# Substitutions in a minibinder against a *Helicobacter* lipoprotein

The target is an ABC-type transport auxiliary lipoprotein family protein from *Helicobacter*.

Target sequence: MRQILFLGISAILFAGCFSKQIQEQNKYEIYTPLNNKECQKYITISYLGIEVAQKINSTKIAYKENNNKLEYFAKNKWASNLQDMLEITLNKIAKNNCIALSDNNSPESMKLKVLDLYFDESSNKAVFNAILELGERQIWIAKHTKVEEGDFSKIINALNSTINSGLDEALGEI

Starting binder, the first incumbent: SLERVLERIRSVSPADQAEFREQLRQAVAASSNEDELDKRLSELRKRFAGNPPLSAAVKRVKLAIWAGNVEEVLERILQ

Predicted complex (target, then binder):
Amino acid sequence: MRQILFLGISAILFAGCFSKQIQEQNKYEIYTPLNNKECQKYITISYLGIEVAQKINSTKIAYKENNNKLEYFAKNKWASNLQDMLEITLNKIAKNNCIALSDNNSPESMKLKVLDLYFDESSNKAVFNAILELGERQIWIAKHTKVEEGDFSKIINALNSTINSGLDEALGEI
Amino acid sequence: SLERVLERIRSVSPADQAEFREQLRQAVAASSNEDELDKRLSELRKRFAGNPPLSAAVKRVKLAIWAGNVEEVLERILQ
């Protein structure tokens, strides 16, 4: 009785989970709406691709409790590899800014280097750091978005908002 | 960090600490799995919105669910 009460949090909390739980994984995507803007002219840029830091280039969603330790959520995952989702997002945001990303050789070229994407627990913010390389020019992206109170979807909403706004601002400067 | 959360809880009045721990125990006891607990913790955080140290403690328990170590964190908070 007393042992059950002292360890009861573990036993009571996970009694059903312990014996029969099938671990469900929640799958999230980066949602990027098209703005349906009619562009009079497109800027054509030779697209060199996206490089995503190895530490975040997976289906795992990263978080930090302090600056020196990168951790990952256990049951909440990206629906596909982060690089694949960012490719879709980048193409949509380029379209929204009247930019045509091409495989053809163009005098202007573009590469995106993604450095950080994580939830920062200590500041309660989604953090997105990247470099948009345009030929010899670099546009540094350092965005963060406060996470609203709620369930895990609020972290996803903030991560989405931070990525979308960071890329939109950077591409809008072209 | 968990250590900062524990320190902040100790700065709260003993009466509020006791109510908080009782409410947290009740939420745990009422839940059959982590998803149910997470939903109850959202309501609990609203209940303690006027007490930032305790609201932060609830948020830390929610993080522990998502991180996969909620049992350890609950043991530390509930002693």

All structures and binding effects reported here are computational predictions; no experimental measurement informs them.

## Leu2Ile/Gly68Tyr

With Leu2Ile/Gly68Tyr in place, the binder is predicted to underperform the incumbent by a wide margin, and the incumbent stays. In the incumbent, Leu2 on helix 1 lies near target Glu65, and Gly68, in a loop, brushes target Ala74. The mutant yields no reliable pose, so its contacts cannot be read. Tyrosine's bulk at a glycine position close to the target may be part of the problem, but the two substitutions are not separated.

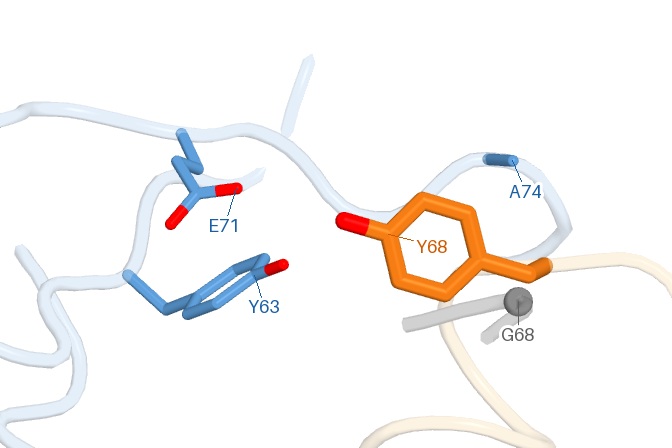
Close-up of Gly68Tyr with target residues Tyr63, Glu71 and Ala74; the old side chain is gray, the new one orange and the target blue. Throughout, dashed lines are the polar contacts of just the one model drawn; some don't hold up in repeat predictions, and the text doesn't count them.

## Arg45Glu/Ala67Ile

From what the model says, Arg45Glu/Ala67Ile likely diminishes binding, and severely; the incumbent is kept. Arg45 on helix 3 forms a salt bridge with target Glu149, and Ala67 on helix 4 sits against target Tyr63. The mutant's pose is again unreliable. Glutamate would place like charge opposite Glu149, a plausible reason for the loss, though the larger isoleucine could also contribute.

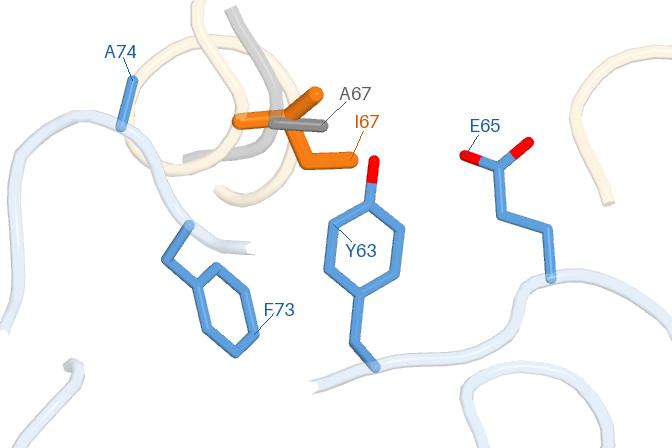
Close-up of Ala67Ile with target residues Tyr63, Glu65, Phe73 and Ala74.

## Arg45Thr/Lys62His

The Arg45Thr/Lys62His mutant is flagged as probably looser than the incumbent, which remains in place. Thr45 keeps only slight contact with target Glu149, where Arg45 made a salt bridge. On helix 4, Lys62 had only grazed target Gly150, and His62 has no lasting contact. The backbone of binder Ser1 gains a hydrogen bond to target Glu121, while Leu63 loses its packing against Glu65. Loss of the arginine's charge is a likely factor, but the pair was tested together.

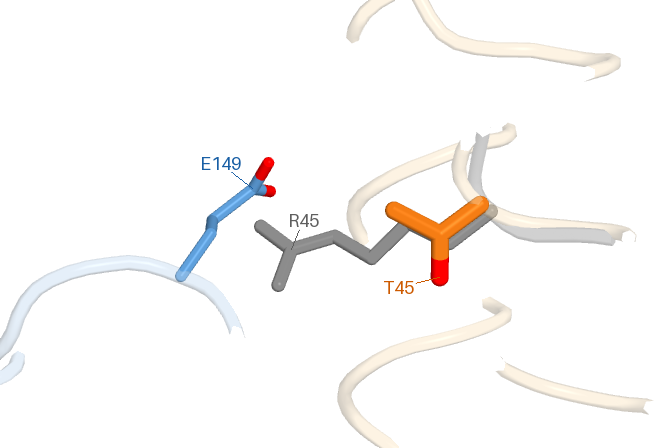
Close-up of Arg45Thr with target residue Glu149, the old binder laid onto the new pose.

## Gln79Phe

With Gln79Phe in place, the binder is predicted to match the incumbent, which is retained. Gln79, at the C-terminal end, has no steady partner on the target. Phe79 packs against target Arg2 and Leu5. The new contact suits an aromatic side chain, yet it brings no predicted gain, and the contacts do not explain why.

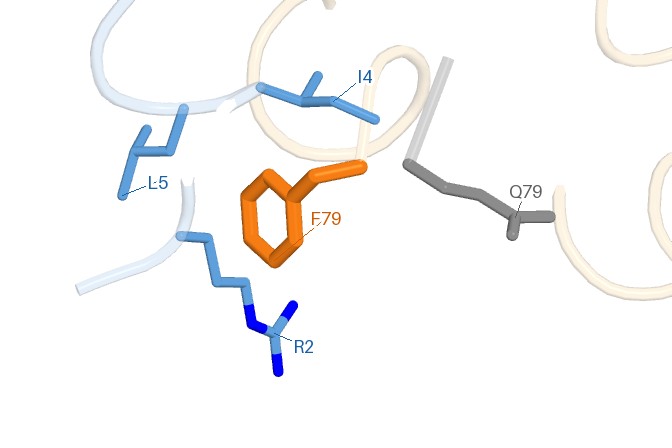
Close-up of Gln79Phe with target residues Arg2, Ile4 and Leu5.

## Glu75Gln

From what the model says, Glu75Gln likely has no effect on binding, and the incumbent carries on. Glu75 on helix 5 makes no steady contact with the target. Gln75 rests against target Ile12 in a somewhat shifted pose. A polar amide gains little from a greasy isoleucine, which may be why the new contact counts for so little.

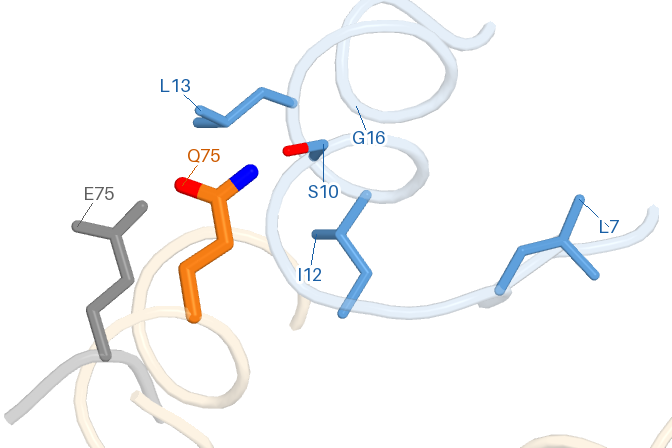
Close-up of Glu75Gln with target residues Leu7, Ser10, Ile12, Leu13 and Gly16.

## Arg60Gln/Leu63Ile

The Arg60Gln/Leu63Ile mutant is flagged as probably looser than the incumbent, which is not replaced. Both positions lie on helix 4. Arg60 loses its salt bridge with target Glu65, and Gln60 only skims Glu121. Leu63 packs against target Tyr63, Glu65, Phe73 and Glu121; Ile63 keeps only Glu121. The mutant thus gives up both charge pairing and nonpolar contact, and the result cannot be assigned to either substitution.

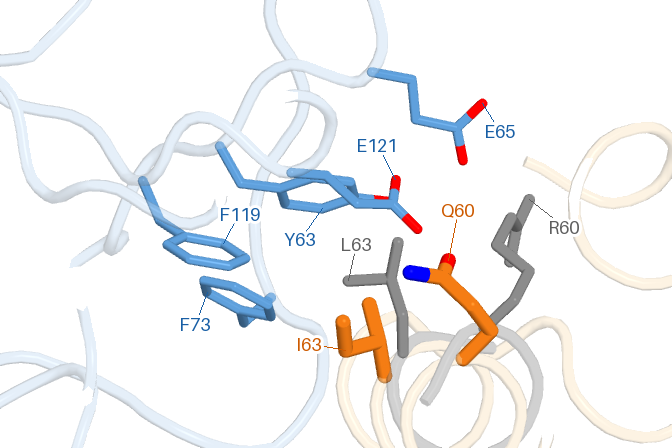
Close-up of Leu63Ile and Arg60Gln with target residues Tyr63, Glu65, Phe73, Phe119 and Glu121.

## Glu34Lys/Leu74Thr

With Glu34Lys/Leu74Thr in place, the binder is predicted to underperform the incumbent, which stands. Glu34 on helix 3 forms a salt bridge with target Lys75. Lys34 only grazes Lys75 and Gln23, and its positive charge now faces another. On helix 5, Leu74 loses a faint contact with target Leu13 on becoming threonine. The charge reversal is the likelier cause, though this pair does not prove it.

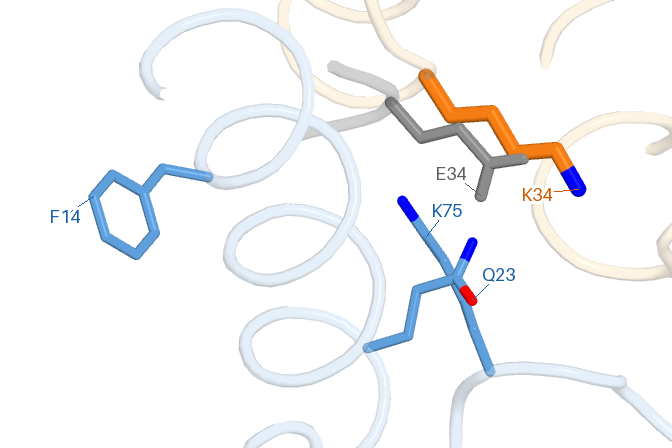
Close-up of Glu34Lys with target residues Phe14, Gln23 and Lys75.

## Lys59Met

From what the model says, Lys59Met likely diminishes binding, so the incumbent remains. Lys59 on helix 4 hydrogen-bonds to target Asn124 and packs against it. Met59 has no steady contact with the target. Because this is a single substitution, the loss belongs to position 59; the likely reason is that methionine lacks lysine's charged, hydrogen-bonding end.

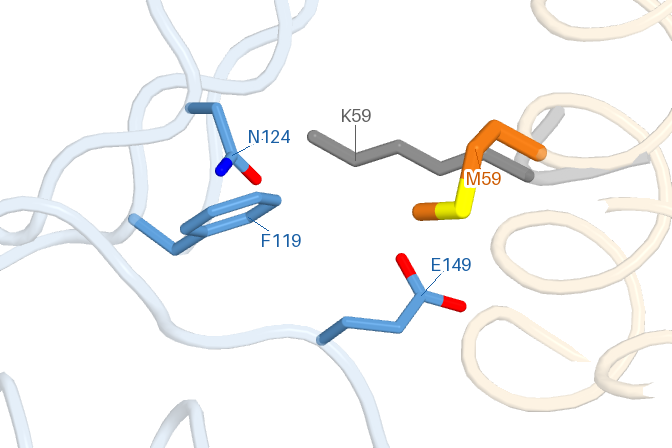
Close-up of Lys59Met with target residues Phe119, Asn124 and Glu149.

## Ser42Ala

The Ser42Ala mutant is flagged as probably indistinguishable from the incumbent, which is kept. Ser42 on helix 3 has no steady contact with the target, and neither does Ala42. Removing a hydroxyl that serves no visible role at the interface would be expected to cost little.

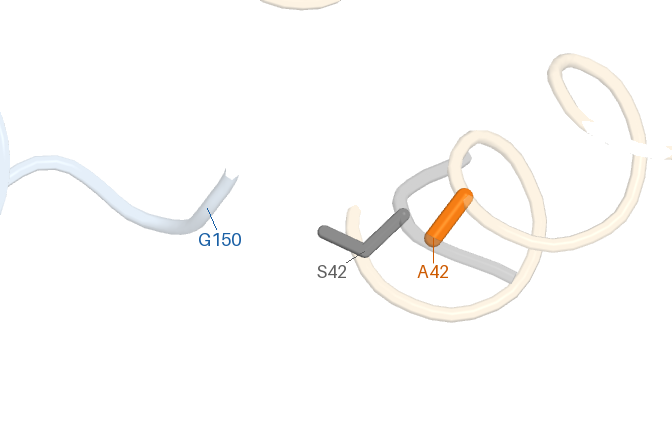
Close-up of Ser42Ala with target residue Gly150.

## Glu34Asp/Leu63Phe

With Glu34Asp/Leu63Phe in place, the binder is predicted to outperform the incumbent, and this mutant takes its place. Phe63 keeps all of Leu63's partners, target Tyr63, Glu65, Phe73 and Glu121, and adds Phe119. Asp34, one carbon shorter than glutamate, drops the salt bridge with target Lys75 and only grazes it. Elsewhere, Lys59 and Lys62 gain salt bridges with target Glu149 and Asp151, while Arg45 loses its packing against Glu149 and binder Asp38 comes near like-charged Asp151. The larger aromatic ring in a partly aromatic pocket plausibly helps, but the pair is not separated.

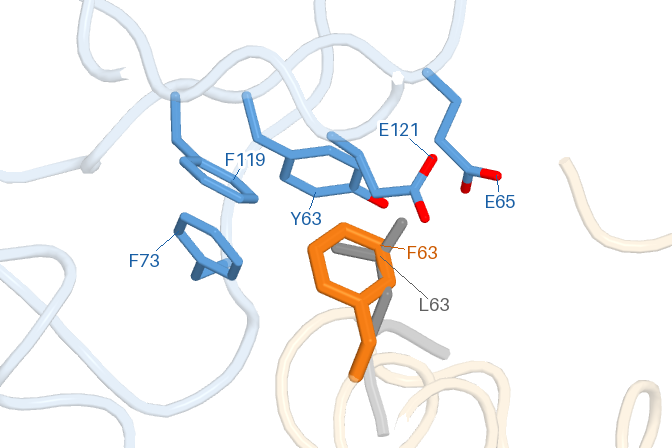
Close-up of Leu63Phe with target residues Tyr63, Glu65, Phe73, Phe119 and Glu121.

## Ser1Lys/Lys62Met

From what the model says, Ser1Lys/Lys62Met likely diminishes binding relative to the new incumbent, which stays. Ser1 shifts from a light touch on target Glu121 to equally light ones, as lysine, on Glu65 and Asn66. Lys62 loses its salt bridge with target Asp151, and Met62 merely touches Gly150. Arg60 gains a salt bridge with Glu121, and the like-charge approach of Asp38 to Asp151 disappears, yet neither change rescues the mutant. The uncharged methionine beside an acidic residue is a probable contributor.

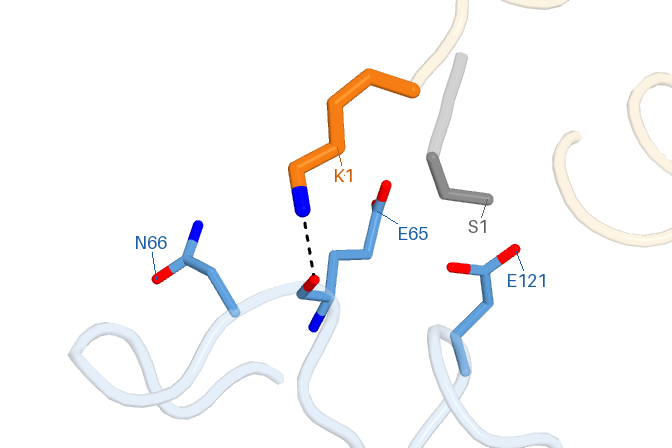
Close-up of Ser1Lys with target residues Glu65, Asn66 and Glu121.

## Glu75Gln on the Asp34/Phe63 background

The Glu75Gln mutant is flagged as probably indistinguishable from the incumbent, which is unchanged. Neither Glu75 nor Gln75 makes steady contact with the target here, and the earlier contact with Ile12 is absent. The same substitution on the starting binder was also predicted to be neutral, which is consistent with a position outside the working interface.

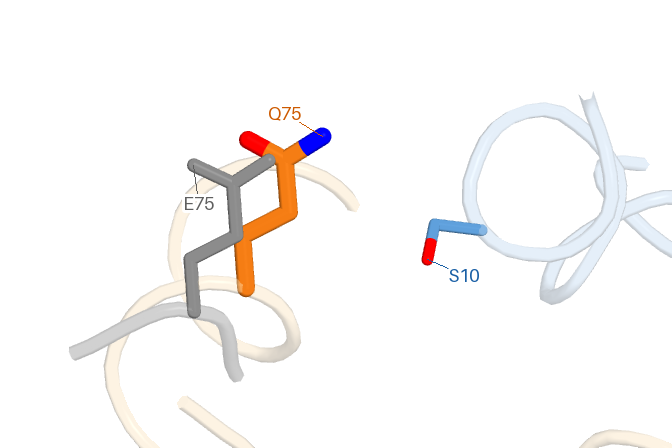
Close-up of Glu75Gln with target residue Ser10.

## Ser42Asn/Gln79Phe

With Ser42Asn/Gln79Phe in place, the binder is predicted to outperform the incumbent and becomes the new one. Ser42 only grazes target Asp151; Asn42 hydrogen-bonds to it. Gln79 has no steady contact, whereas Phe79 packs against target Leu5. The pose shifts, and Arg45 regains its packing against Glu149. Asparagine's longer polar side chain may reach Asp151 better. Gln79Phe alone was neutral on the starting binder, but the background differs here, so the credit stays shared.

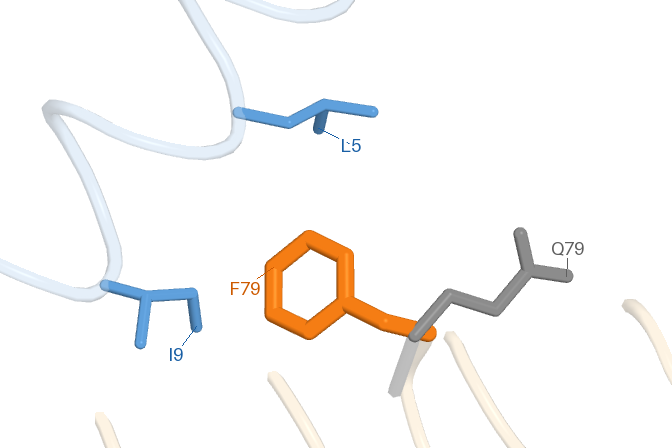
Close-up of Gln79Phe with target residues Leu5 and Ile9.

## Val28Phe

From what the model says, Val28Phe likely diminishes binding, and the incumbent holds. Val28 on helix 2 packs on target Leu13 in the starting binder but has no steady contact in this incumbent, and Phe28 has none either. The pose shifts, and two contacts with target Asp151 vanish: the hydrogen bond from Asn42 and the salt bridge from Lys62. The added bulk may disturb the fit indirectly.

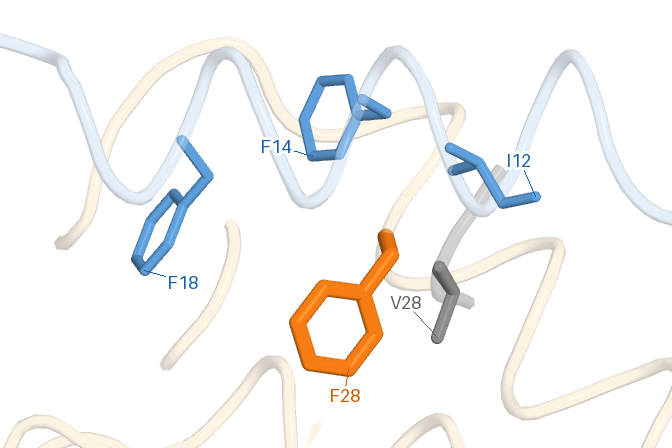
Close-up of Val28Phe with target residues Ile12, Phe14 and Phe18.

## Asp35Pro/Arg45Gln

The Asp35Pro/Arg45Gln mutant is flagged as probably much looser than the incumbent, which is retained. Asp35 on helix 3 forms a salt bridge with target Lys75, despite like-charged Glu24 nearby; Pro35 has no steady contact. Arg45 gives up its salt bridge with Glu149, which Gln45 only touches. Asn42 also loses its hydrogen bond to Asp151. Asp34 picks up a salt bridge with Lys75, but this does not compensate. Proline fits poorly within a helix, so it may add to the lost charge pairing; the shares remain unknown.

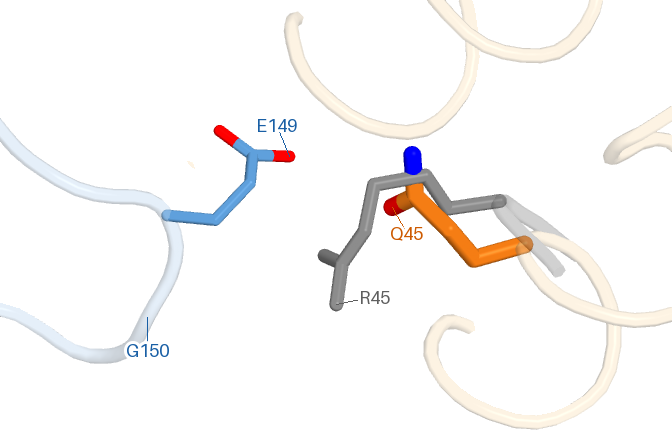
Close-up of Arg45Gln with target residues Glu149 and Gly150.

## Leu37Glu/Arg60Ala

With Leu37Glu/Arg60Ala in place, the binder is predicted to underperform the incumbent by a wide margin, so the incumbent is kept. Leu37 on helix 3 has no steady contact, while Glu37 forms a salt bridge with target Lys20. Arg60 loses its salt bridge with Glu65, and Ala60 touches nothing steadily. The pose shifts. Asp34 gains a salt bridge with Lys75 and binder Glu71 packs against target Phe14, but Asn42 and Lys62 both lose their bonds to Asp151. New pairing at the edge apparently does not repay these losses.

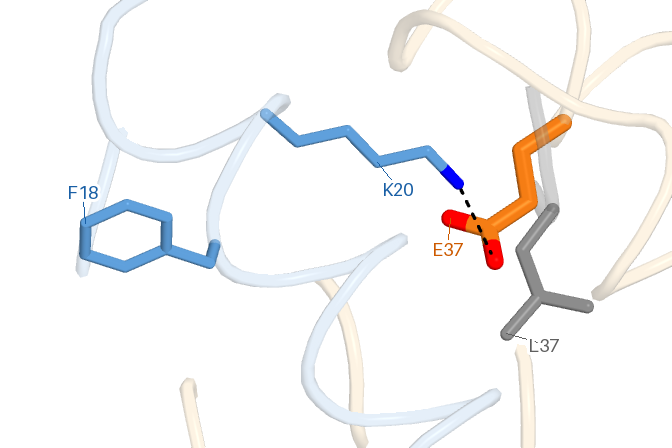
Close-up of Leu37Glu with target residues Phe18 and Lys20.

## Val28Thr/Arg45Pro

From what the model says, Val28Thr/Arg45Pro likely diminishes binding, and the incumbent remains. Position 28 has no steady contact before or after. Arg45 loses both its packing and its salt bridge with target Glu149, and Pro45 makes no steady contact in the shifted pose. The missing positive charge is a reasonable explanation, although Val28Thr may contribute.

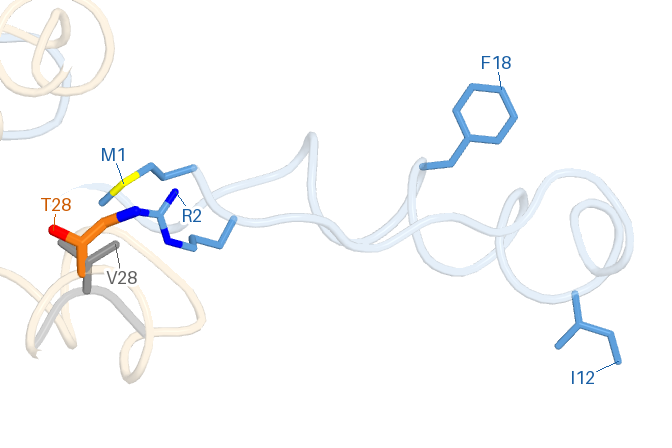
Close-up of Val28Thr with target residues Met1, Arg2, Ile12 and Phe18.

## Asn69Lys

The Asn69Lys mutant is flagged as probably tighter than the incumbent and replaces it. Asn69, at the start of helix 5, has no steady contact with the target. Lys69 forms salt bridges with target Glu65 and Glu71. As a single substitution, it isolates the effect: a positive charge between two acidic residues is the likely source of the gain.

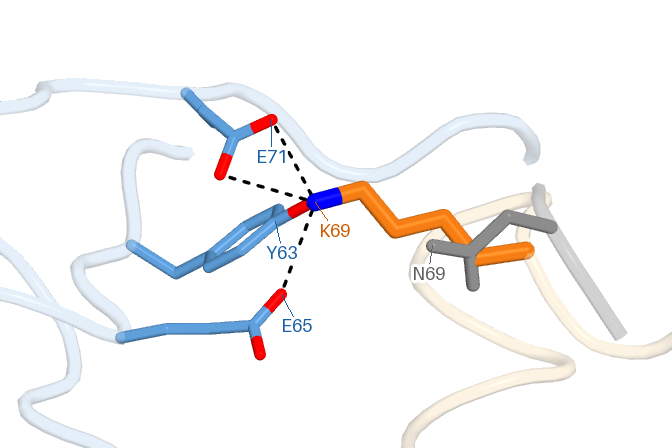
Close-up of Asn69Lys with target residues Tyr63, Glu65 and Glu71.

## The overall best design

The last mutant is the overall best, carrying Glu34Asp, Ser42Asn, Leu63Phe, Asn69Lys and Gln79Phe. It is predicted to bind far better than the starting binder, with a confidently modelled interface.

Best binder: SLERVLERIRSVSPADQAEFREQLRQAVAASSNDDELDKRLNELRKRFAGNPPLSAAVKRVKFAIWAGKVEEVLERILF

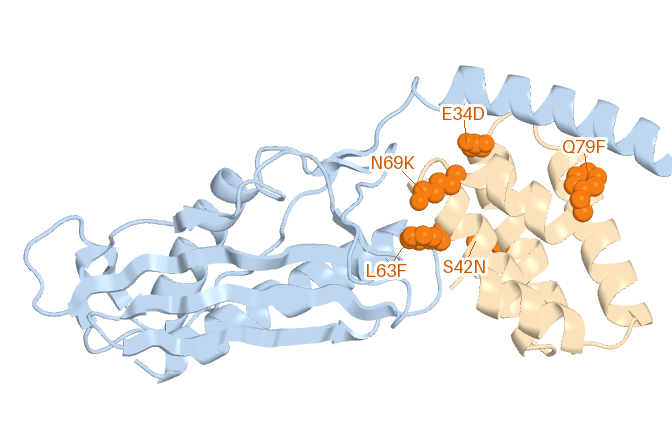
The whole final complex, with the target pale blue, the binder pale orange and the side chains that differ from the start shown as orange spheres.

## What this target wants from a binder

The predictions favor a nonpolar, aromatic center ringed by positive charge. At the center, position 63 favors phenylalanine over leucine, with isoleucine apparently a poor choice, though each comparison came with a second substitution. Trp66, never varied, packs against target Phe73, Asp151, Phe152 and Ile155. Ala67 and Gly68 beside it are best left small, a cautious reading since their larger replacements were tested only in pairs.

Around this center, target Glu65, Glu71, Glu121, Glu149 and Asp151 call for basic side chains. The clearest support comes from single substitutions: lysine is favored over methionine at 59 and over asparagine at 69. Arginine at 45 and 60 and lysine at 62 fit the same pattern, as every mutant that replaces one is predicted to be worse, always alongside another substitution. Asparagine at 42 is a promising partner for Asp151, whereas alanine is no better than serine there.

Target Lys75 reverses the rule: acidic residues suit positions 34 and 35, and lysine at 34 or proline at 35 is best avoided. Position 28 tolerates change poorly even without steady contact, with phenylalanine alone predicted to weaken binding. Position 75 looks indifferent to glutamine, and phenylalanine at 79 is neutral alone but acceptable in the best design. More broadly, a new contact at the edge does not make up for lost charge pairing near the center.